Student: The target is an addiction module antitoxin from Alphaproteobacteria.

Target sequence: MNVNFTPQARDDLAAIRDWIAQDDERAAEKVVARVVQTAMMFGQFPLLGRAGVVEGTREFSVVGLPYLIVYRIESDIEVDVLTIIHTRRMYPAE

Starting nanobody: EVQLVESGGGVVQPGGSLRLSCAASGFIIVFNYMSWVRQAPGKGPEWVSRIRGYSGDTYYADSVKGRFTISRDNSKNTLYLQMNSLRPEDTALYYCARWSGLSGKMISSSQGTLVTVSS

Modelled complex:
């Protein structure tokens, strides 16, 4: 299946990259690559994630990182990554 | 195009109720941190209520706890604020805001709808 990143998922990746890159640009690249690599697995294993909070979605925790990938199986040939959520941030930062 | 369009404001007597709506387009509210903000005449903006999109956890300013309820309808991509037991000091311009849980910054807000509480 094709894995597509929605506009919000792309913005989320950019926000993750920018936040980490303030301290370490190489770490930011590695974390983003790890999240993308994890999401690309849904093309081959679309049922890998558990049922998500939103009906019709699935979610998968990135191993070793505080990120949750929310995706949806759109058709027999397409999986959409809808958003990436930080699992340890409970509130918006001031 | 990202838009937040609010409605439901108006004039109401003390003790009355209003329900504000904020219809979102260009993004999915359940994947975002959403809030209601108000600005009374001659005052700065004040956070009224917040909802963490994915978890659904809700938060309220002390001044509105027990009287206001934030909610959403995912099928309509719409945020709500139910305002009960309204007081004259609730008079303000009310607007909804989209907030990034990753960067901590306000991404967008609506233009606002006026709520006037007076006899």
């Amino acid at each position: 299946m094709n894995v597509n990143f929605t506009p919000q998922a792309r913005d989320d990746l950019a926000a993750i990259r920018d936040w980490i890159a303030q301290d370490d640009e190489r770490a930011a690249e590695k974390v983003v690559a790890r999240v993308v690599q994890t999401a690309m697995m849904f093309g081959q294993f679309p049922l890998l994630g558990r049922a998500g909070v939103v009906e019709g979605t699935r979610e998968f925790s990135v191993v070793g990182l505080p990120y949750l990938i929310v995706y949806r199986i759109e058709s027999d040939i397409e999986v959409d990554v809808l958003t990436i959520i930080h699992t340890r941030r409970m509130y918006p930062a001031e | 195009e990202v838009q937040l369009v609010e409605s439901g404001g108006g004039v109401v007597q003390p003790g009355g109720s209003l329900r504000l709506s904020c219809a979102a387009s260009g993004f999915i509210i359940v994947f975002n941190y959403m809030s209601w903000v108000r600005q009374a005449p001659g005052k700065g903006p004040e956070w009224v209520s917040r909802i963490r999109g994915y978890s659904g956890d809700t938060y309220y300013a002390d001044s509105v706890k027990g009287r206001f309820t934030i909610s959403r309808d995912n099928s309509k991509n719409t945020l709500y604020l139910q305002m009960n037991s309204l007081r004259p000091e609730d008079t303000a311009l009310y607007y909804c805001a989209r907030w990034s849980g990753l960067s901590g910054k306000m991404i967008s807000s609506s233009q606002g709808t006026l709520v006037t509480v007076s006899s």

Tutor: Every structure and binding outcome here is computed, not measured.

Student: Is the nanobody variant p.Tyr54Asn/p.Leu102Pro an upgrade or a downgrade for binding?

Tutor: A predicted upgrade, and it becomes the incumbent, the design that further substitutions build on. Asn54 keeps tyrosine's hydrogen bond to target Glu59 and contact with Ile85, but gives up target Val53, Leu68 and Val70. Pro102 stays against Ala15 and Ile16 on a target helix and adds Trp19, dropping Asp12, His86 and a bond to Arg89. Binder Arg52 gains bonds to the target backbone at His86 and Arg88, which may offset these losses.

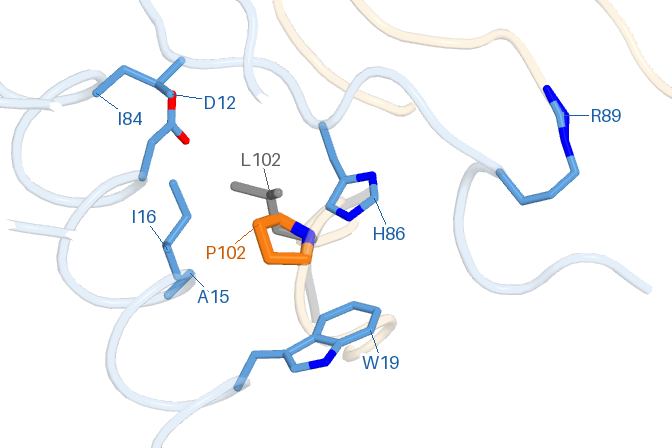
The p.Leu102Pro site, with the old side chain gray, the new one orange, and target residues including Ala15, Ile16 and Trp19 blue. The close-ups each come from a single predicted structure, whose polar contacts are dashed; the text follows the consensus of the predictions, so the two can differ.

Student: Does p.Val30Ile/p.Ser55Asn weaken the interaction?

Tutor: Yes, it is predicted to. Ile30 meets target Val54 just as valine does, and Asn55 only grazes target Val53, where serine has no stable contact. The larger side chains add little, while binder Arg52 loses its bond to target Arg88.

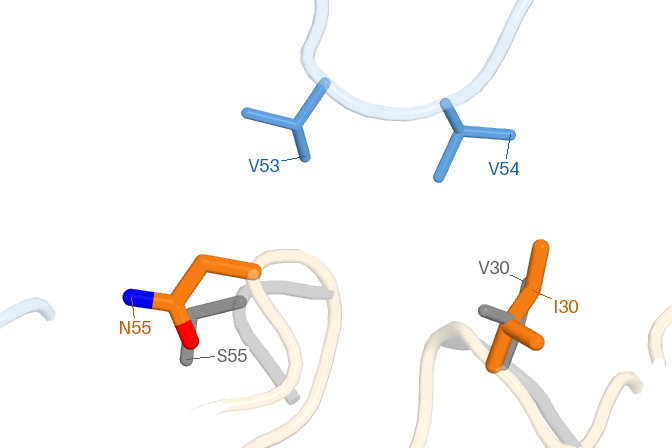
The p.Val30Ile/p.Ser55Asn sites beside target Val53 and Val54.

Student: Does p.Arg52Gly/p.Asn54Thr bind more strongly than the incumbent?

Tutor: No, predicted binding is far weaker. Glycine removes an arginine that bonds to the target backbone and rests on target Met90, while threonine replaces the partner of target Glu59. The candidate cannot be placed reliably, so its new contacts are unknown.

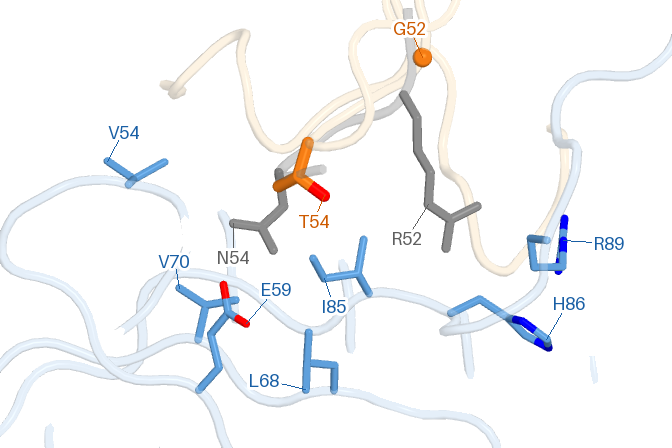
The p.Arg52Gly/p.Asn54Thr sites near target Glu59, Ile85 and His86.

Student: Would p.Arg52Trp/p.Ser103Arg make a better or a worse binder?

Tutor: A much worse one, by prediction, with no dependable bound structure. Tryptophan offers bulk but cannot reproduce arginine's several hydrogen bond donors. Ser103 only brushes target Trp19, though a long, charged replacement could also hurt.

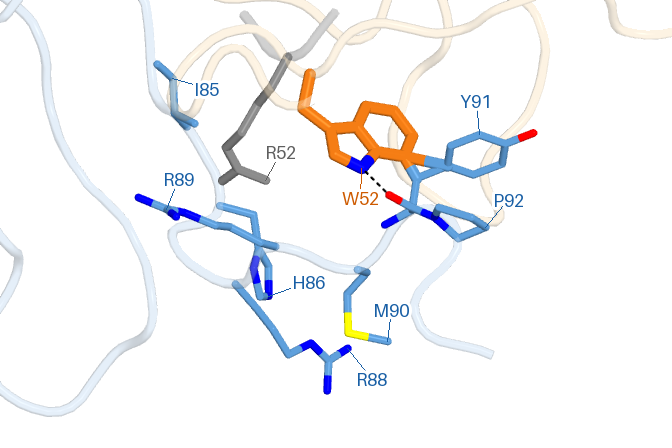
The p.Arg52Trp site with target His86, Arg88 and Met90.

Student: What is the expected outcome of p.Tyr33Phe/p.Arg52Phe?

Tutor: Likely impaired relative to the incumbent. Position 33 shifts from target Met90 to Ile85, and Phe52 leans on target Tyr91 without arginine's bonds to the backbone. Binder Val30 and Trp47 also lose target Val54 and Pro92, respectively. Nonpolar rings seem a poor exchange for the polar groups here.

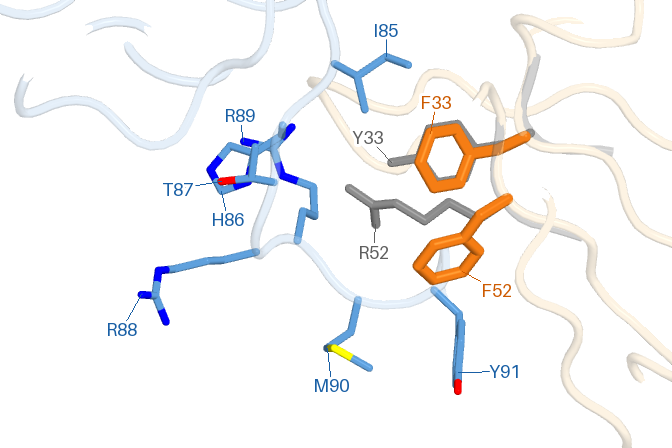
The p.Tyr33Phe/p.Arg52Phe sites along target Ile85 through Tyr91.

Student: Is p.Arg98Gln/p.Gly101Leu an upgrade or a downgrade?

Tutor: A large predicted downgrade. In the incumbent, Arg98 merely skims target Gln8, as Gly101 does target Tyr91. With no trustworthy model of the new complex, these faint contacts do not explain the drop.

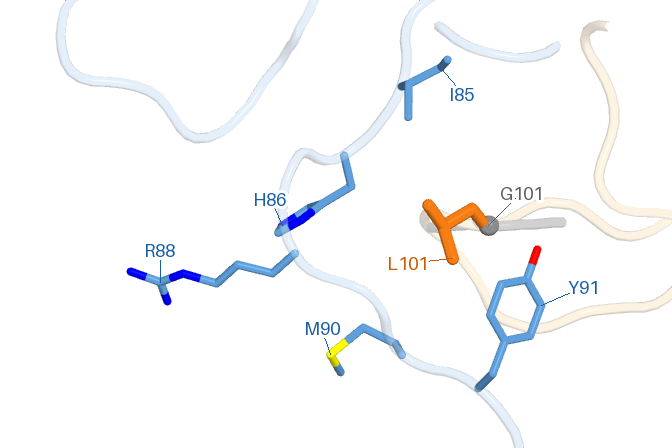
The p.Gly101Leu site near target Ile85, His86 and Tyr91.

Student: Does p.Arg50His/p.Arg98Thr weaken the interaction?

Tutor: Yes, severely in the prediction, and the binding arrangement is unresolved. Arg50 lies against target Pro92 and bonds to its backbone, which the shorter histidine may not reach. Binder Arg98 is also replaced again, so it may matter despite its marginal contact.

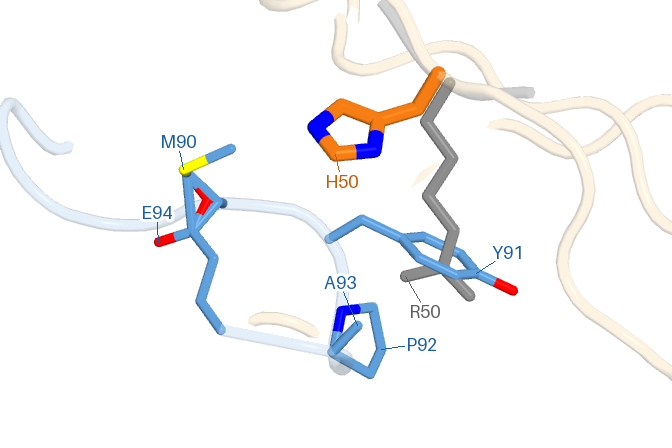
The p.Arg50His site beside target Tyr91 and Pro92.

Student: Does p.Tyr59Val/p.Pro102Tyr bring stronger binding?

Tutor: No, computed binding falls sharply, and no convincing placement emerges. Valine may be too short to cover target Met90 as Tyr59 does, and tyrosine may crowd the target helix where Pro102 fits against Ala15, Ile16 and Trp19.

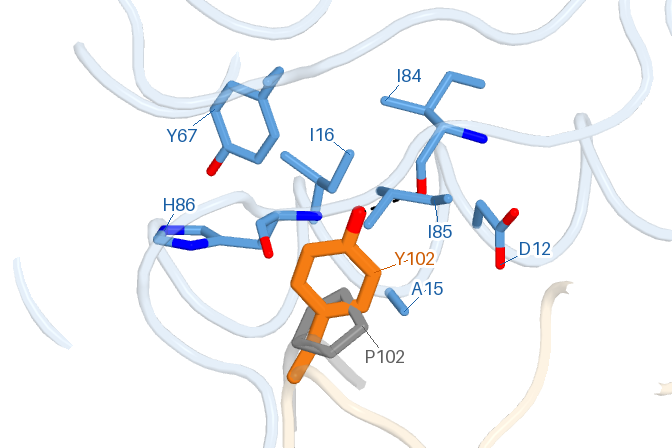
The p.Pro102Tyr site with target Ala15, Ile16 and Tyr67.

Student: Does p.Gly53Ser/p.Gly101Asn make a better or a worse binder?

Tutor: A much better one, by prediction, and it becomes the incumbent. Where glycine only skims target Tyr91, Asn101 hydrogen-bonds to target Thr83 and rests on Ile85, while its backbone bonds to target Tyr91 and the backbone of His86. Binder Tyr33 and Arg50 also gain bonds to the backbone of target Tyr91, although binder Phe31 loses target Thr83 and binder Arg52 its bond to target His86.

Ser53, like glycine, hardly reaches target Ile85, so Asn101 is the likelier cause, though neither is tested alone. Its small amide can supply hydrogen bonds that the earlier leucine side chain cannot.

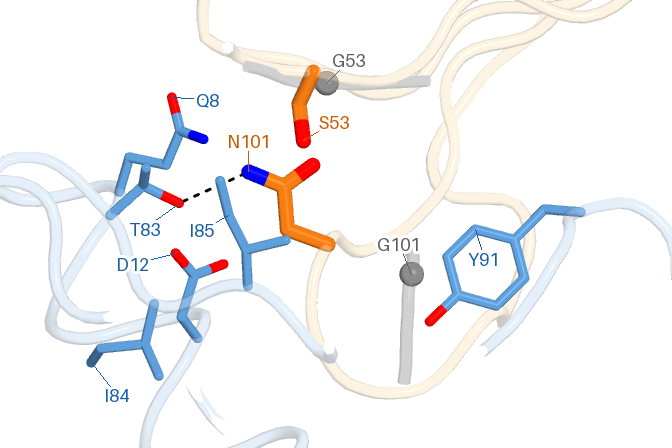
The p.Gly53Ser/p.Gly101Asn sites near target Thr83, Ile85 and Tyr91.

Student: What is expected of p.Val30Ile/p.Arg50Leu against this incumbent?

Tutor: Likely much impaired. Ile30 again preserves contact with target Val54. Leu50 still touches target Tyr91 but loses Met90 and arginine's bonds to the target backbone at Tyr91 and Pro92. Binder Arg52 and Gly104 each lose a bond too, suggesting that Arg50 supports a wider network.

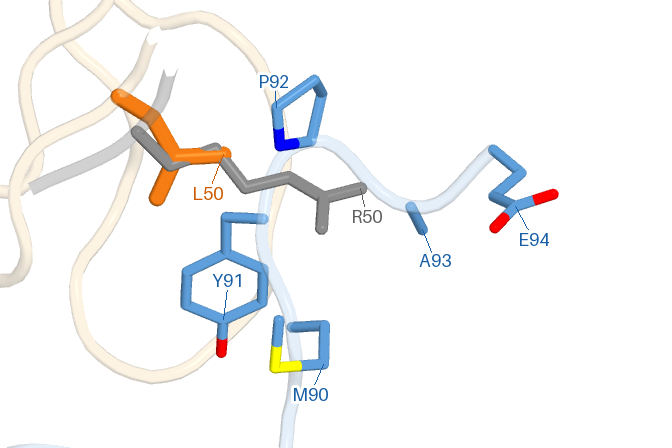
The p.Arg50Leu site beside target Met90, Tyr91 and Pro92.

Student: Is p.Tyr59Asp/p.Gly104Asn an upgrade or a downgrade?

Tutor: A steep predicted downgrade. Asp59 nearly lets go of target Met90. Asn104 trades glycine's backbone bond to target Tyr91 for contacts with target Trp19, Tyr91 and Ala93, plus a bond to the Ala93 backbone. Meanwhile binder Arg50, Asn101 and Pro102 each lose a hydrogen bond, so local gains may come at the neighbours' expense.

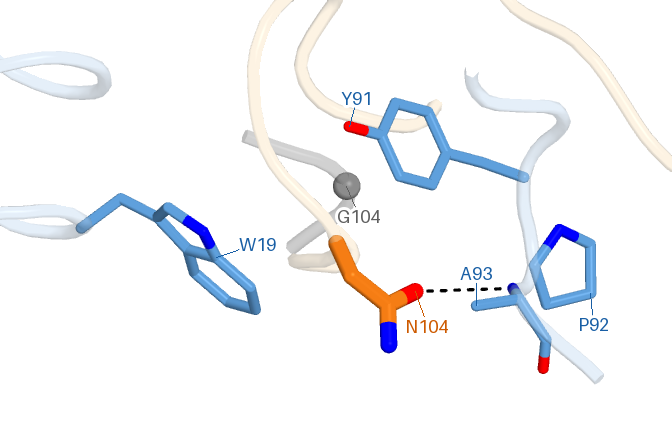
The p.Gly104Asn site with target Trp19, Tyr91 and Ala93.

Student: Does p.Phe31Asn/p.Arg50Met weaken the interaction?

Tutor: Yes, the modelled interaction weakens greatly, leaving no reliable structure. Asparagine lacks the ring that covers target Val54, Thr57 and Leu82, and methionine cannot donate arginine's hydrogen bonds. Either loss could be responsible.

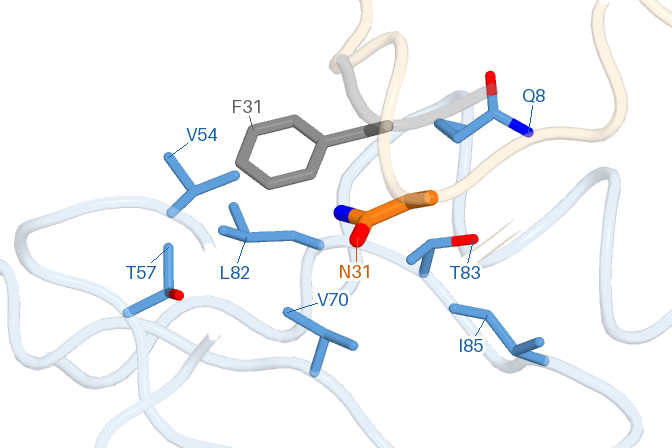
The p.Phe31Asn site among target Val54, Thr57 and Leu82.

Student: Does p.Tyr33Trp/p.Arg52Glu bind more strongly than the incumbent?

Tutor: No, expected binding is far weaker. Tyr33 lies on target Met90 and Tyr91 and bonds to the latter's backbone, whereas Trp33 only grazes target Arg89 and Met90. Glu52 holds no lasting contact, plausibly because a carboxylate cannot donate to the backbone carbonyls of target Arg88 and Arg89, however attractive their positive side chains look.

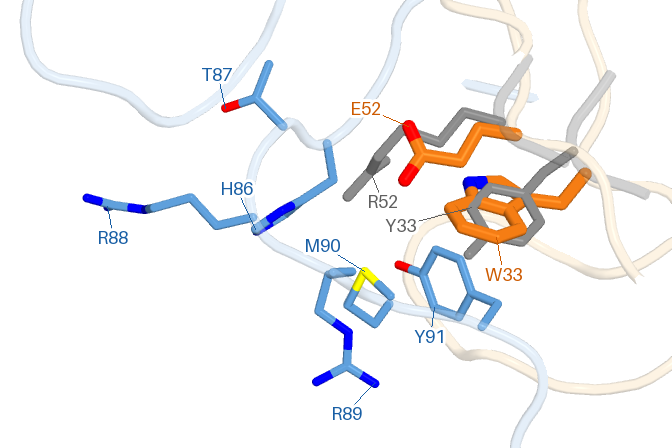
The p.Tyr33Trp/p.Arg52Glu sites along target His86 through Tyr91.

Student: Would p.Ser100Val/p.Pro102Gln give a better or a worse binder?

Tutor: A far worse one, as computed. Position 100 stays peripheral. Gln102 keeps target Ile16, adds Ala15 and bonds to the backbone of target Ile84, but loses proline's contacts with target Asp12 and Tyr67. Binder Arg50 also loses target Met90 and its bond to Tyr91. Proline's rigid ring may help shape this binder loop.

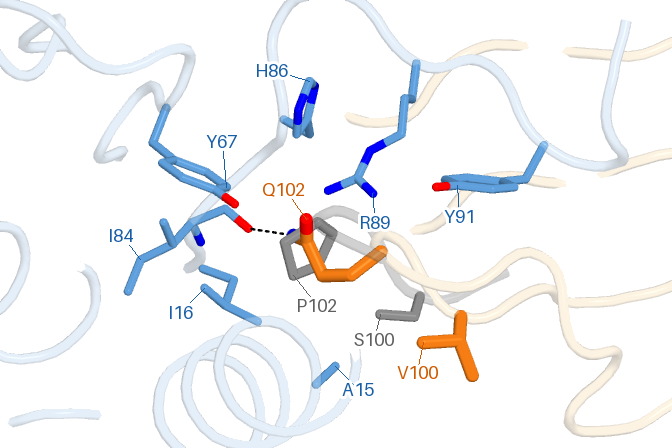
The p.Ser100Val/p.Pro102Gln sites near target Ala15, Ile16 and Ile84.

Student: What is the expected outcome of p.Arg52Ser/p.Asn54Ile?

Tutor: Likely heavily impaired. Ser52 loses arginine's hold on the target backbone. Ile54 finds hydrophobic partners in target Val53, Val70 and Ile85 but forfeits the bond to Glu59, and binder Asn101 loses its bond to target Thr83. The added packing apparently cannot compensate.

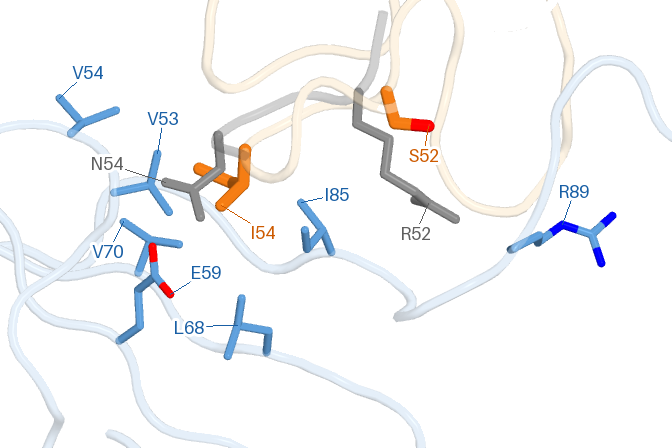
The p.Arg52Ser/p.Asn54Ile sites with target Val53, Glu59, Ile85 and Arg89.

Student: Is p.Asn54Ser/p.Tyr59Asn an upgrade or a downgrade?

Tutor: A large downgrade in the prediction. Ser54 seems too short to keep the bond to target Glu59 or firm contact with Ile85, while Asn59 still meets target Met90. Binder Tyr33, Arg50 and Asn101 all lose bonds to target Tyr91, although binder Pro102 gains one.

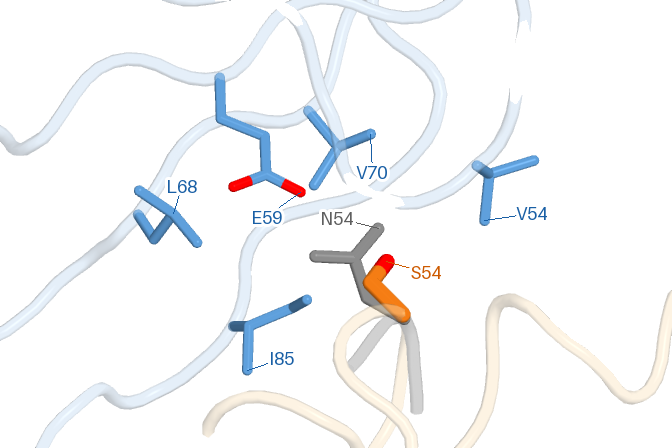
The p.Asn54Ser site beside target Glu59, Val70 and Ile85.

Student: Which design is best overall?

Tutor: The one carrying p.Gly53Ser/p.Tyr54Asn/p.Gly101Asn/p.Leu102Pro. It is predicted to bind far better than the starting nanobody, with a confidently modelled interface.

Its sequence: EVQLVESGGGVVQPGGSLRLSCAASGFIIVFNYMSWVRQAPGKGPEWVSRIRSNSGDTYYADSVKGRFTISRDNSKNTLYLQMNSLRPEDTALYYCARWSNPSGKMISSSQGTLVTVSS

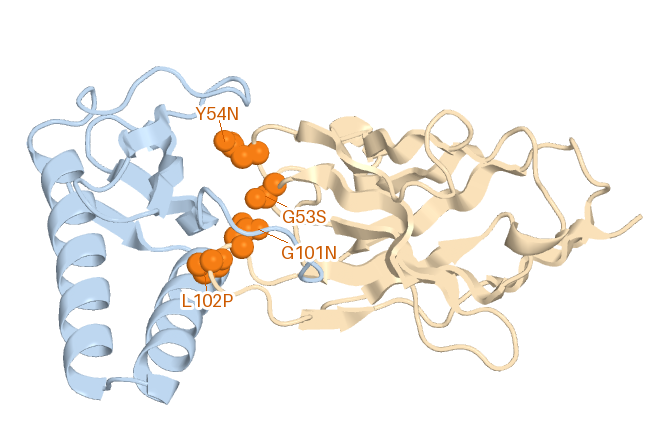
The whole final complex, with the target pale blue, the binder pale orange and the substituted side chains as orange spheres.

Student: What does this target want from a binder?

Tutor: The predictions favor hydrogen bond donors facing the backbone of the target loop from Arg88 to Pro92, supplied by binder Arg50, Arg52 and Tyr33. They favor small amides at binder positions 54 and 101, reaching Glu59 and Thr83 on the target strands. For packing, they favor binder Phe31 over target Val54 and Leu82, binder Tyr59 on target Met90, and a compact Pro102 against the target helix.

They argue against trading those donors for hydrophobic, short or acidic side chains, enlarging binder positions 102 to 104, or replacing binder Arg98. Because every candidate carries two substitutions, each preference for a single position remains an inference.